# A minibinder against the sigma-70 factor of RNA polymerase

The target, DNA-directed RNA polymerase sigma-70 factor: MELSQRARIRAGDRACFGAVFDEHAPAVYRYAVRVTADRAGAEDVVSLTFLEAWRLRARLRPDGGSLLPWLYGIATNVLRNTARSARRHQAALSRMPAADRVPDFADDLVGRLADADALAAARAALSRLRPAERDVFTLCVWEGLDYAAAAEALGVPVGTVRSRLSRARTRLRAYTNGREPAGRTGQVQGGRADAARSTREIG

The starting binder, of 74 residues: MSREEFEEKVFRIYFFLVFLFDIEDRRLALRIARQIARSPMDVDSAQRILRENGVDIPRGLISIMVAFVRNEFR

Computed backbone of the complex, before any changes:
């Protein structure tokens, strides 16, 4: 009888797990970098995610598709815990001398700084969500998991994913009603049709 | 941007349209996503494209999508 990938991982097949790491570590890393804005922290998240996945292997459902939703669920928990620890440790580490980074990393840093305001706005919006709501929003909207995959990742019924996502949507709409960007409404008069009209020439 | 990266960008926008903007017509959402992916990726451009397709979304929600997509793609 040929064992599925999930069955082999559940059974402790190290070679199979190594293949899973090789296949999915880049996606987990990209996810972690996106959430933390910290490449060193993201490497830690990848390591902790796969360490925890190995520890939890017996709980992996034997049926199902890609392992990525399961790994995202573990990474989400790691990110939550690491953010708490990293916040305290970052304050301490910022007093220590930092080693110079390689040039290509510096180029990546410059690019990320150019988008820092946009990321900060997105993270501020996510901070308005309750943790459970933020998890389903991130997995569905940011990572593109369908309801069933997000349910698997979080270990909840599909109906719970749907209701949490609905509540997340409602909270984000309420938050943005109080913080409308430049445009026709809110406190930013220059963002209305006037800004478009005068900046039709001006911008 | 590679063709594969462009398609990733399209699907990221599509997920926002479907899950955050609650656009039920999946064909319409994908069509809009492709148009926005080719745009300058700012709130004004995205709002214009949405309105041209009969969809009116508050600028605040659009700004969340733009922020995520700009951070992920060039």
């Amino acid at each position: 009888m040929e064992l599925s990938q999930r069955a082999r991982i559940r059974a402790g097949d190290r070679a199979c797990f190594g293949a899973v790491f090789d296949e999915h570590a880049p996606a987990v890393y990209r996810y972690a970098v996106r959430v933390t804005a910290d490449r060193a922290g993201a490497e830690d998240v990848v390591s902790l995610t796969f360490l925890e996945a190995w520890r939890l292997r017996a709980r992996l459902r034997p049926d199902g598709g890609s392992l990525l939703p399961w790994l995202y669920g573990i990474a989400t928990n790691v990110l939550r815990n690491t953010a708490r620890s990293a916040r305290r440790h970052q304050a301490a580490l910022s007093r220590m001398p930092a080693a110079d980074r390689v040039p290509d990393f510096a180029d990546d840093l410059v690019g990320r700084l150019a988008d820092a305001d946009a990321l900060a706005a997105a993270r501020a919006a996510l901070s308005r969500l309750r943790p459970a709501e933020r998890d389903v929003f991130t997995l569905c909207v940011w990572e593109g998991l369908d309801y069933a995959a997000a349910a698997e990742a979080l270990g909840v019924p599909v109906g719970t994913v749907r209701s949490r996502l609905s509540r997340a949507r409602t909270r984000l709409r309420a938050y943005t009603n109080g913080r409308e960007p430049a445009g026709r409404t809110g406190q930013v008069q220059g963002g209305r049709a006037d800004a478009a009209r005068s900046t039709r020439e001006i911008g | 941007m590679s063709r594969e990266e462009f398609e990733e960008k399209v699907f990221r926008i599509y997920f926002f349209l479907v899950f955050l903007f609650d656009i039920e017509d999946r064909r319409l959402a994908l069509r809009i996503a492709r148009q926005i992916a080719r745009s300058p990726m700012d709130v004004d451009s995205a709002q214009r494209i949405l309105r041209e397709n009969g969809v009116d979304i508050p600028r605040g929600l659009i700004s969340i999508m733009v922020a995520f997509v700009r951070n992920e793609f060039r």

The site was largely helical. Target residues L119, A122, L126, F137, V141, W142 and L172 formed a hydrophobic surface, accompanied by the positive charges of R34, R169 and R173. The binder met it with helix 1, carrying R12, F15, F16, F19 and L20, and helix 4, carrying L61, I64, A67, F68, N71 and E72. Binder D22, in a loop after helix 1, formed a salt bridge with target R169.

All structures and outcomes here came from computational prediction, and none was measured. Each mutant was made from, and compared with, the best design up to that point, called the incumbent. Mutations always refer to the binder.

## Polar positions on helices 1 and 4

The first mutant combined R12Y with G60V and ranked far lower than the starting design. R12 had rested against target W142 and hydrogen-bonded to its backbone, despite lying near the like charge of target R34, while G60 had only grazed target T176. The mutant could not be placed reliably, and this pair alone did not show which mutation was responsible.

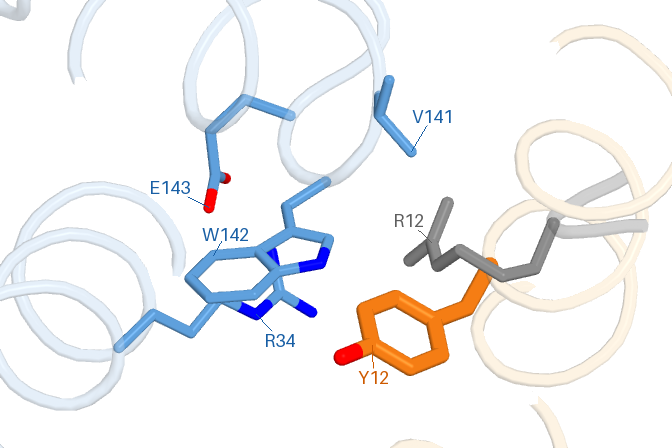
R12Y near target R34, V141 and W142, with the old side chain in gray, the new one in orange and target residues in blue. The close-ups each come from a single predicted structure, whose polar contacts are dashed; some don't hold up in repeat predictions, and the text doesn't count them.

R59S left computed binding about unchanged and was not kept. Neither arginine nor serine made a lasting contact with the target from this helix 4 position. Although the binder shifted and exchanged some contacts elsewhere, the long, charged side chain appeared dispensable.

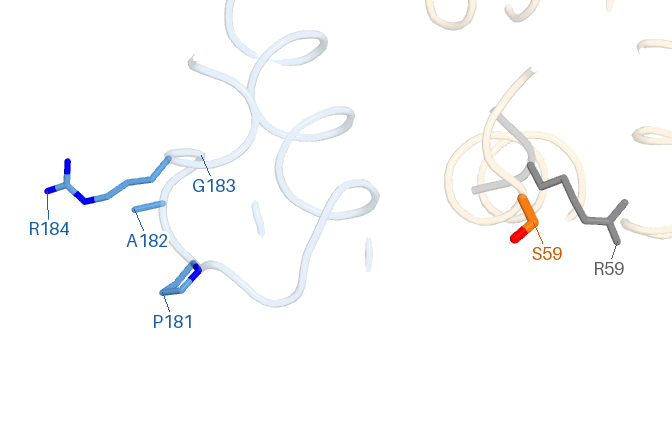
R59S, shown with target residues P181 to R184.

With R12L and N71D together, computed binding went down. Leucine removed the positive charge near target R34 but offered no side-chain hydrogen bonding, while aspartate put a charge where N71 had touched target L119. Either could have been costly, and no dependable model of the complex emerged to distinguish them.

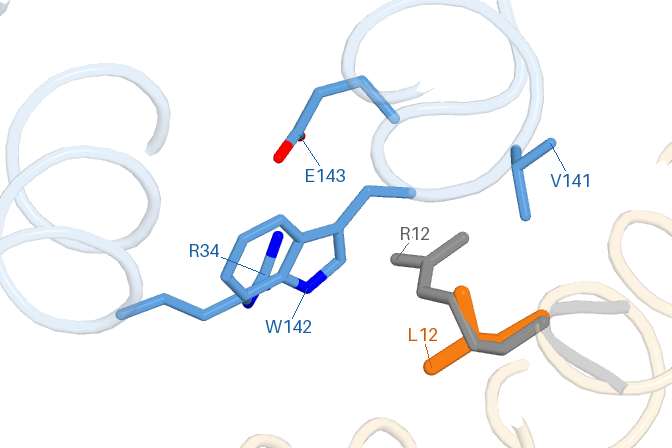
R12L laid onto the incumbent's pose, beside target R34, V141 and W142.

## The hydrophobic surface and its border

The L20F mutant scored far below the incumbent. L20 had reached from helix 1 to target L172, and the placement of its replacement was uncertain. Since both side chains are hydrophobic, the likely problem was shape: a broad, rigid ring may not have fitted where leucine did.

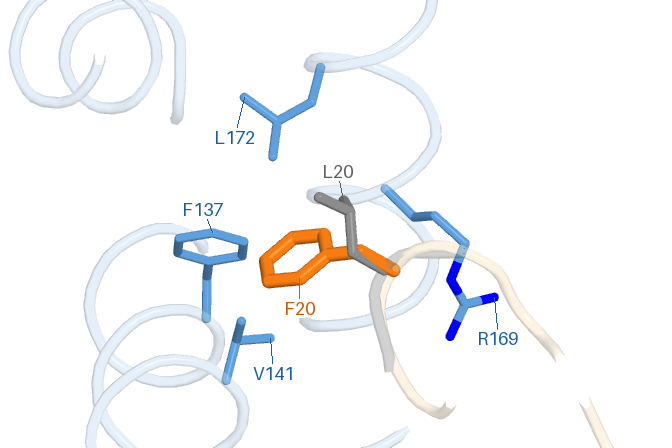
L20F superimposed on the incumbent's pose, among target F137, V141, R169 and L172.

A67F came out behind in the prediction. The methyl group of A67 had sat against target A118, and the mutant found no well-defined position on the target. Facing alanines let helices approach closely, so phenylalanine plausibly demanded more room than was available.

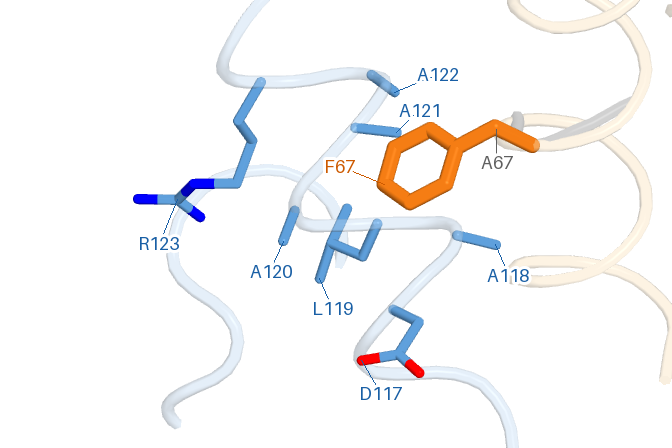
A67F laid onto the incumbent's pose, opposite target residues D117 to R123.

The double mutant F16D and D22L ranked lower, with an unresolved binding geometry. F16 had covered target V141, and D22 had paired with target R169. The mutations thus placed a charge at a hydrophobic contact and removed one from a salt bridge. Both looked unfavorable, but their effects were not separated.

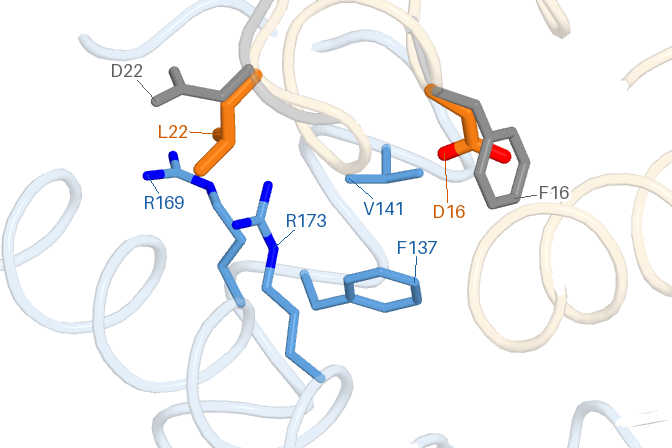
F16D and D22L overlaid on the incumbent's pose, with target F137, V141, R169 and R173.

## Helix 4 opposite target L172

Computed binding went down with L61N. Leucine had lain against target L172 and R173, whose side chain offers a hydrocarbon stretch beneath its charged tip. The new contacts could not be established, but a shorter, polar amide was probably a poor cover for this surface.

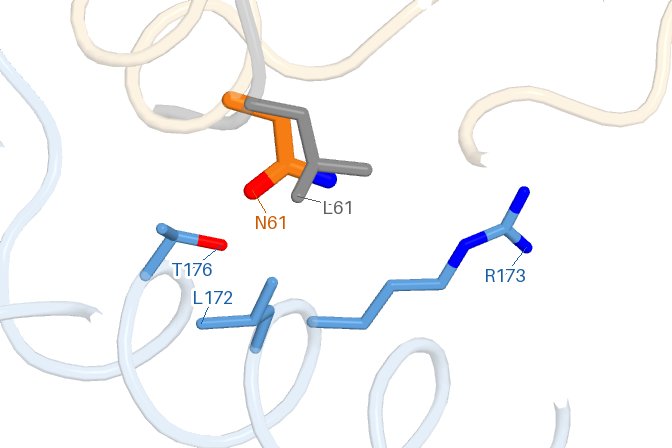
L61N on the incumbent's pose, beside target L172, R173 and T176.

I64R came out far behind the incumbent and gave no trustworthy arrangement of the complex. I64 had nestled among target A125, L172 and T176. Arginine presumably brought too much length, and a charge costly to bury, into this mostly nonpolar space.

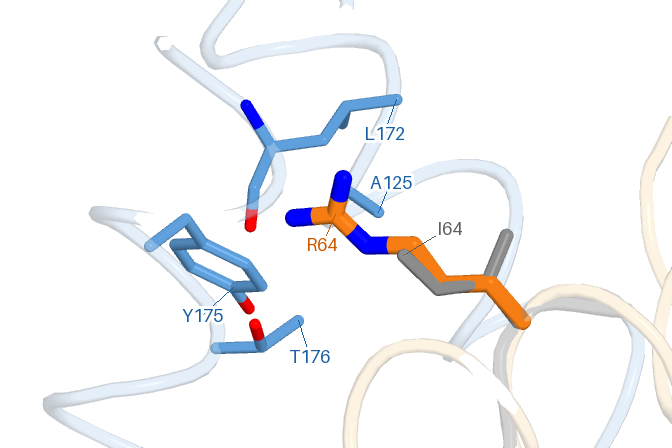
I64R overlaid on the incumbent's pose, near target A125, L172, Y175 and T176.

The L61Y mutant scored below the incumbent. Tyrosine offered ample surface to replace leucine's contacts with target L172 and R173, yet its position remained undetermined. Taken with L61N, the result suggested a preference for a medium-sized aliphatic side chain.

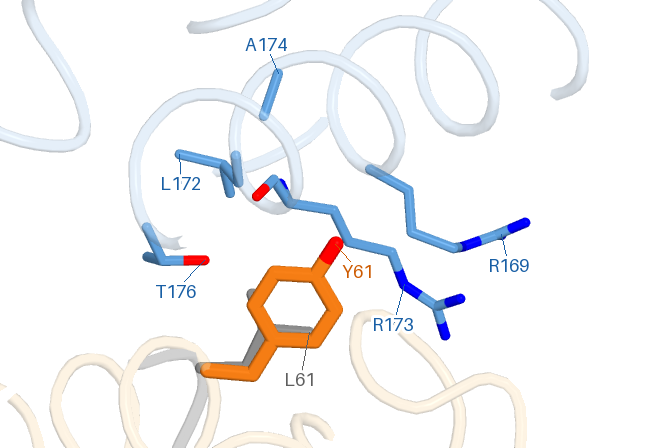
L61Y superimposed on the incumbent's pose, with target R169, L172, R173 and T176.

I64Q sent computed binding sharply down. Glutamine is neutral, so charge alone could not account for the losses at this position. No reliable contacts were available, but a flexible, polar side chain seemed ill suited to replace isoleucine against target A125 and L172.

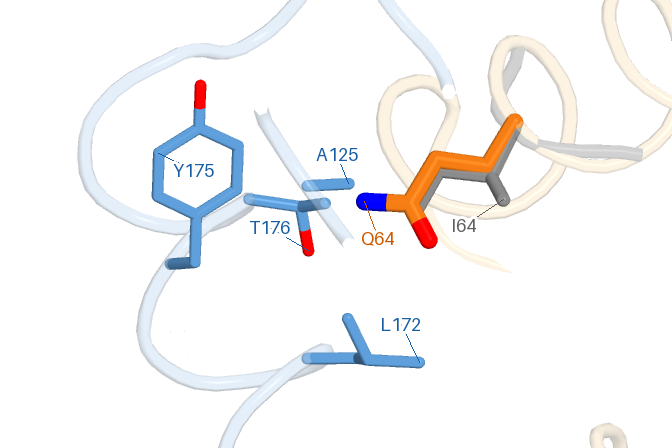
I64Q laid onto the incumbent's pose, among target A125, L172, Y175 and T176.

I64H ranked far lower, again without a settled binding mode. Histidine put a flat, polar ring where branched hydrocarbon had met target A125, L172 and T176. Arginine, glutamine and histidine differ in shape but share polarity, which pointed to a need for hydrophobic packing here.

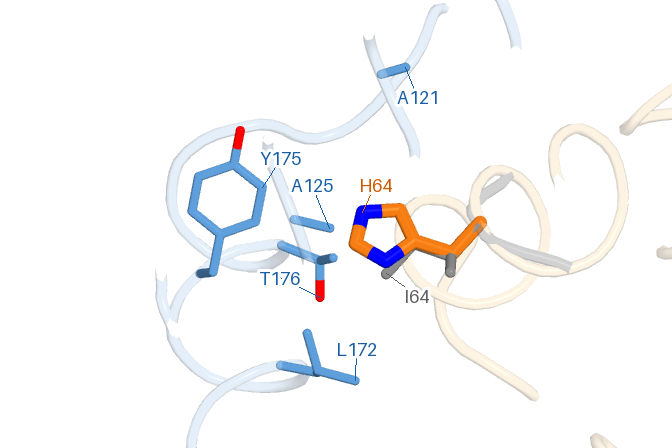
I64H on the incumbent's pose, near target A121, A125, L172 and T176.

## Around target V141 and W142

R12Y alone ranked about level with the incumbent and was not retained. In a shifted pose, tyrosine touched target V141, giving up arginine's contacts with target W142 but also removing the charge near target R34. These effects may have offset each other. The result implicated G60V in the first mutant's large loss, at least alongside Y12, perhaps because valine crowded target T176.

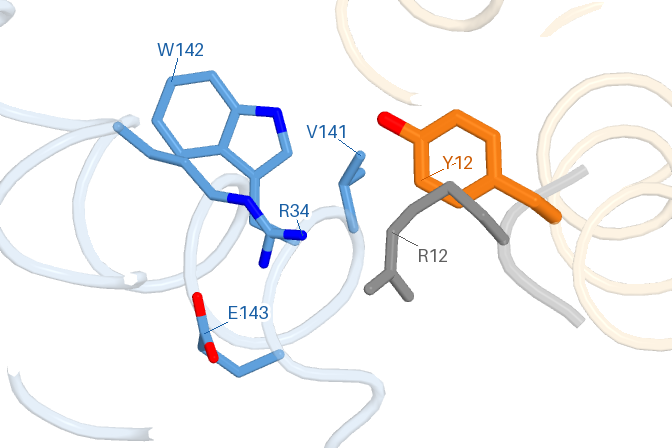
R12Y beside target R34, V141, W142 and E143.

With F16V, the design came out behind. Valine kept the position hydrophobic but lacked the reach of the ring that had met target V141. Although the mutant's contacts were uncertain, this suggested that size mattered, in keeping with the earlier mutant containing F16D.

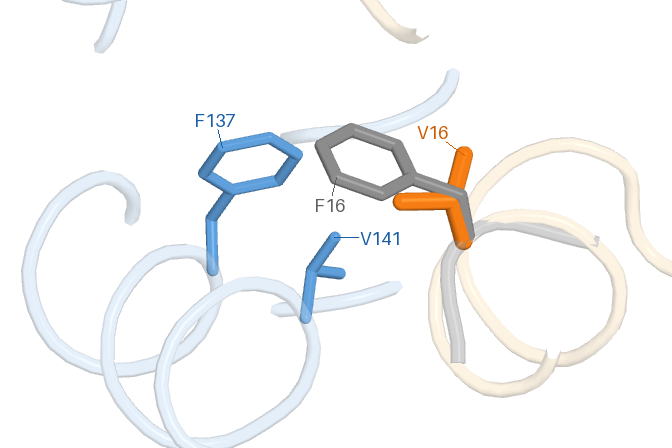
F16V overlaid on the incumbent's pose, next to target F137 and V141.

F68G scored below the incumbent and could not be positioned with confidence. The ring of F68 had spanned target A122, L126, F137 and W142. Glycine removed that bridge entirely, probably leaving a cavity, and its flexibility may also have loosened helix 4.

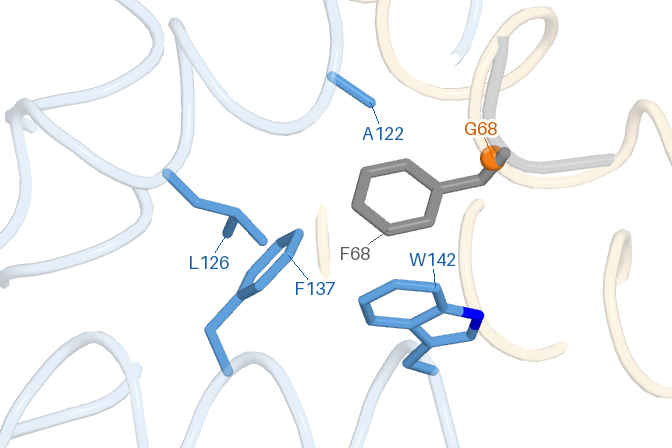
F68G laid onto the incumbent's pose, with target A122, L126, F137 and W142.

F15N sent computed binding sharply up, and this mutant became the incumbent. Phenylalanine had leaned on target V141 and G144; asparagine still touched V141 and added a hydrogen bond to its backbone. The binder also shifted, bringing I64 against target A122 and F68 against target L119 and R123, while L20 left target L172. A small amide may have suited this stretch of backbone better than a bulky ring, and the gain could have come from the hydrogen bond, the reseating of helix 4, or both.

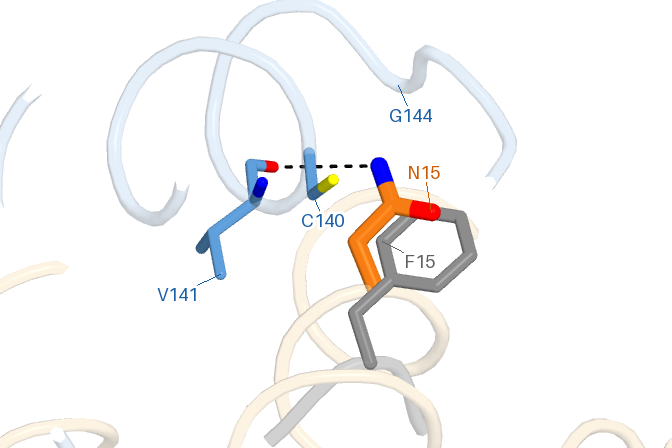
F15N beside target C140, V141 and G144.

Adding R12Y and L30Y gave a mutant that ranked far higher still, and both were carried forward with F15N. Y12 kept arginine's contact with target W142 and lay against target R34, replacing a likely repulsion with an aromatic surface. Position 30, on helix 2, had no persistent target contact before or after, so contacts did not explain any contribution from it. Because R12Y had made little difference earlier, the gain could have depended on N15, on L30Y, or on the combination. The pose shifted again and N15 lost its hydrogen bond to target V141, so that bond was evidently not required for a high rank.

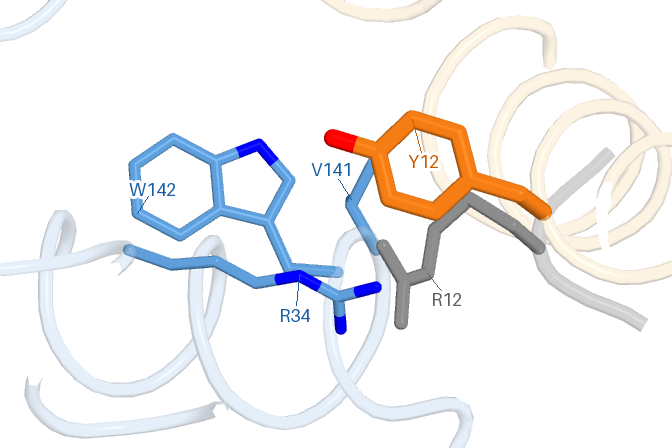
R12Y with target R34, V141 and W142.

P58D with F68I scored far below the new incumbent, and neither was kept. Loop position 58 touched target R173 as either proline or aspartate, with no salt bridge appearing. F68 had engaged target L119, A122, R123, L126 and W142, whereas isoleucine, in a shifted pose, only brushed A122, L126, F137 and W142. Underfilling this pocket was a plausible cause, consistent with F68G, though the loss of proline's rigidity could also have contributed.

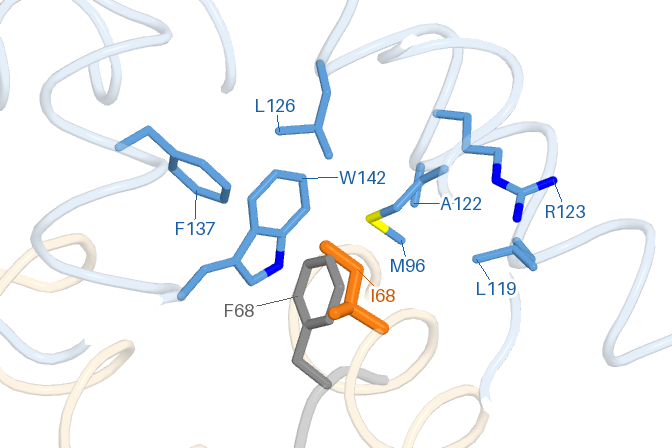
F68I among target L119, A122, R123, L126, F137 and W142.

## The interface as a whole

The best design carried R12Y, F15N and L30Y and ranked far higher than the start: MSREEFEEKVFYIYNFLVFLFDIEDRRLAYRIARQIARSPMDVDSAQRILRENGVDIPRGLISIMVAFVRNEFR

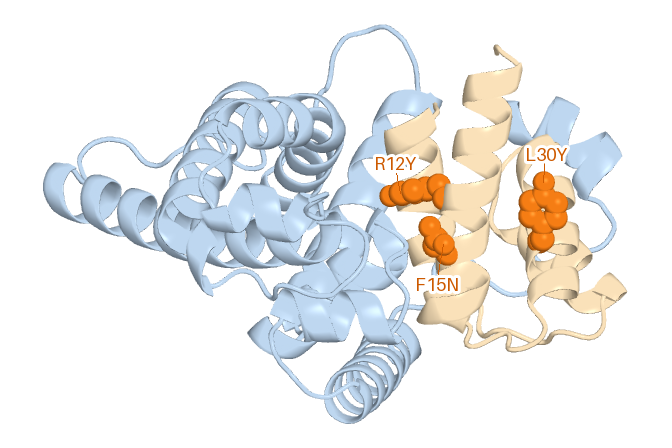
The final complex, with the target in pale blue, the binder in pale orange and the side chains changed by R12Y, F15N and L30Y as orange spheres.

The predictions favored a closely fitted hydrophobic core on two binder helices. On helix 4, the large ring of F68 filled the space between target L119, L126 and W142, while aliphatic L61 and I64 covered target L172. On helix 1, aromatic F16 met target V141 and W142, and L20 met target F137. Binder F19 lay against target C140, Y147 and L165, and binder D22, R70 and E72 formed salt bridges with target R169, D115 and R34, respectively, although none of these binder residues was tested alone.

Beside that core, the predictions preferred small, polar asparagine to phenylalanine at binder position 15 and, with it in place, tyrosines at 12 and 30 as a pair. They disfavored polar or charged side chains at 64, asparagine or tyrosine at 61, smaller side chains at 16 and 68, and added bulk at 20, 67 and probably 60.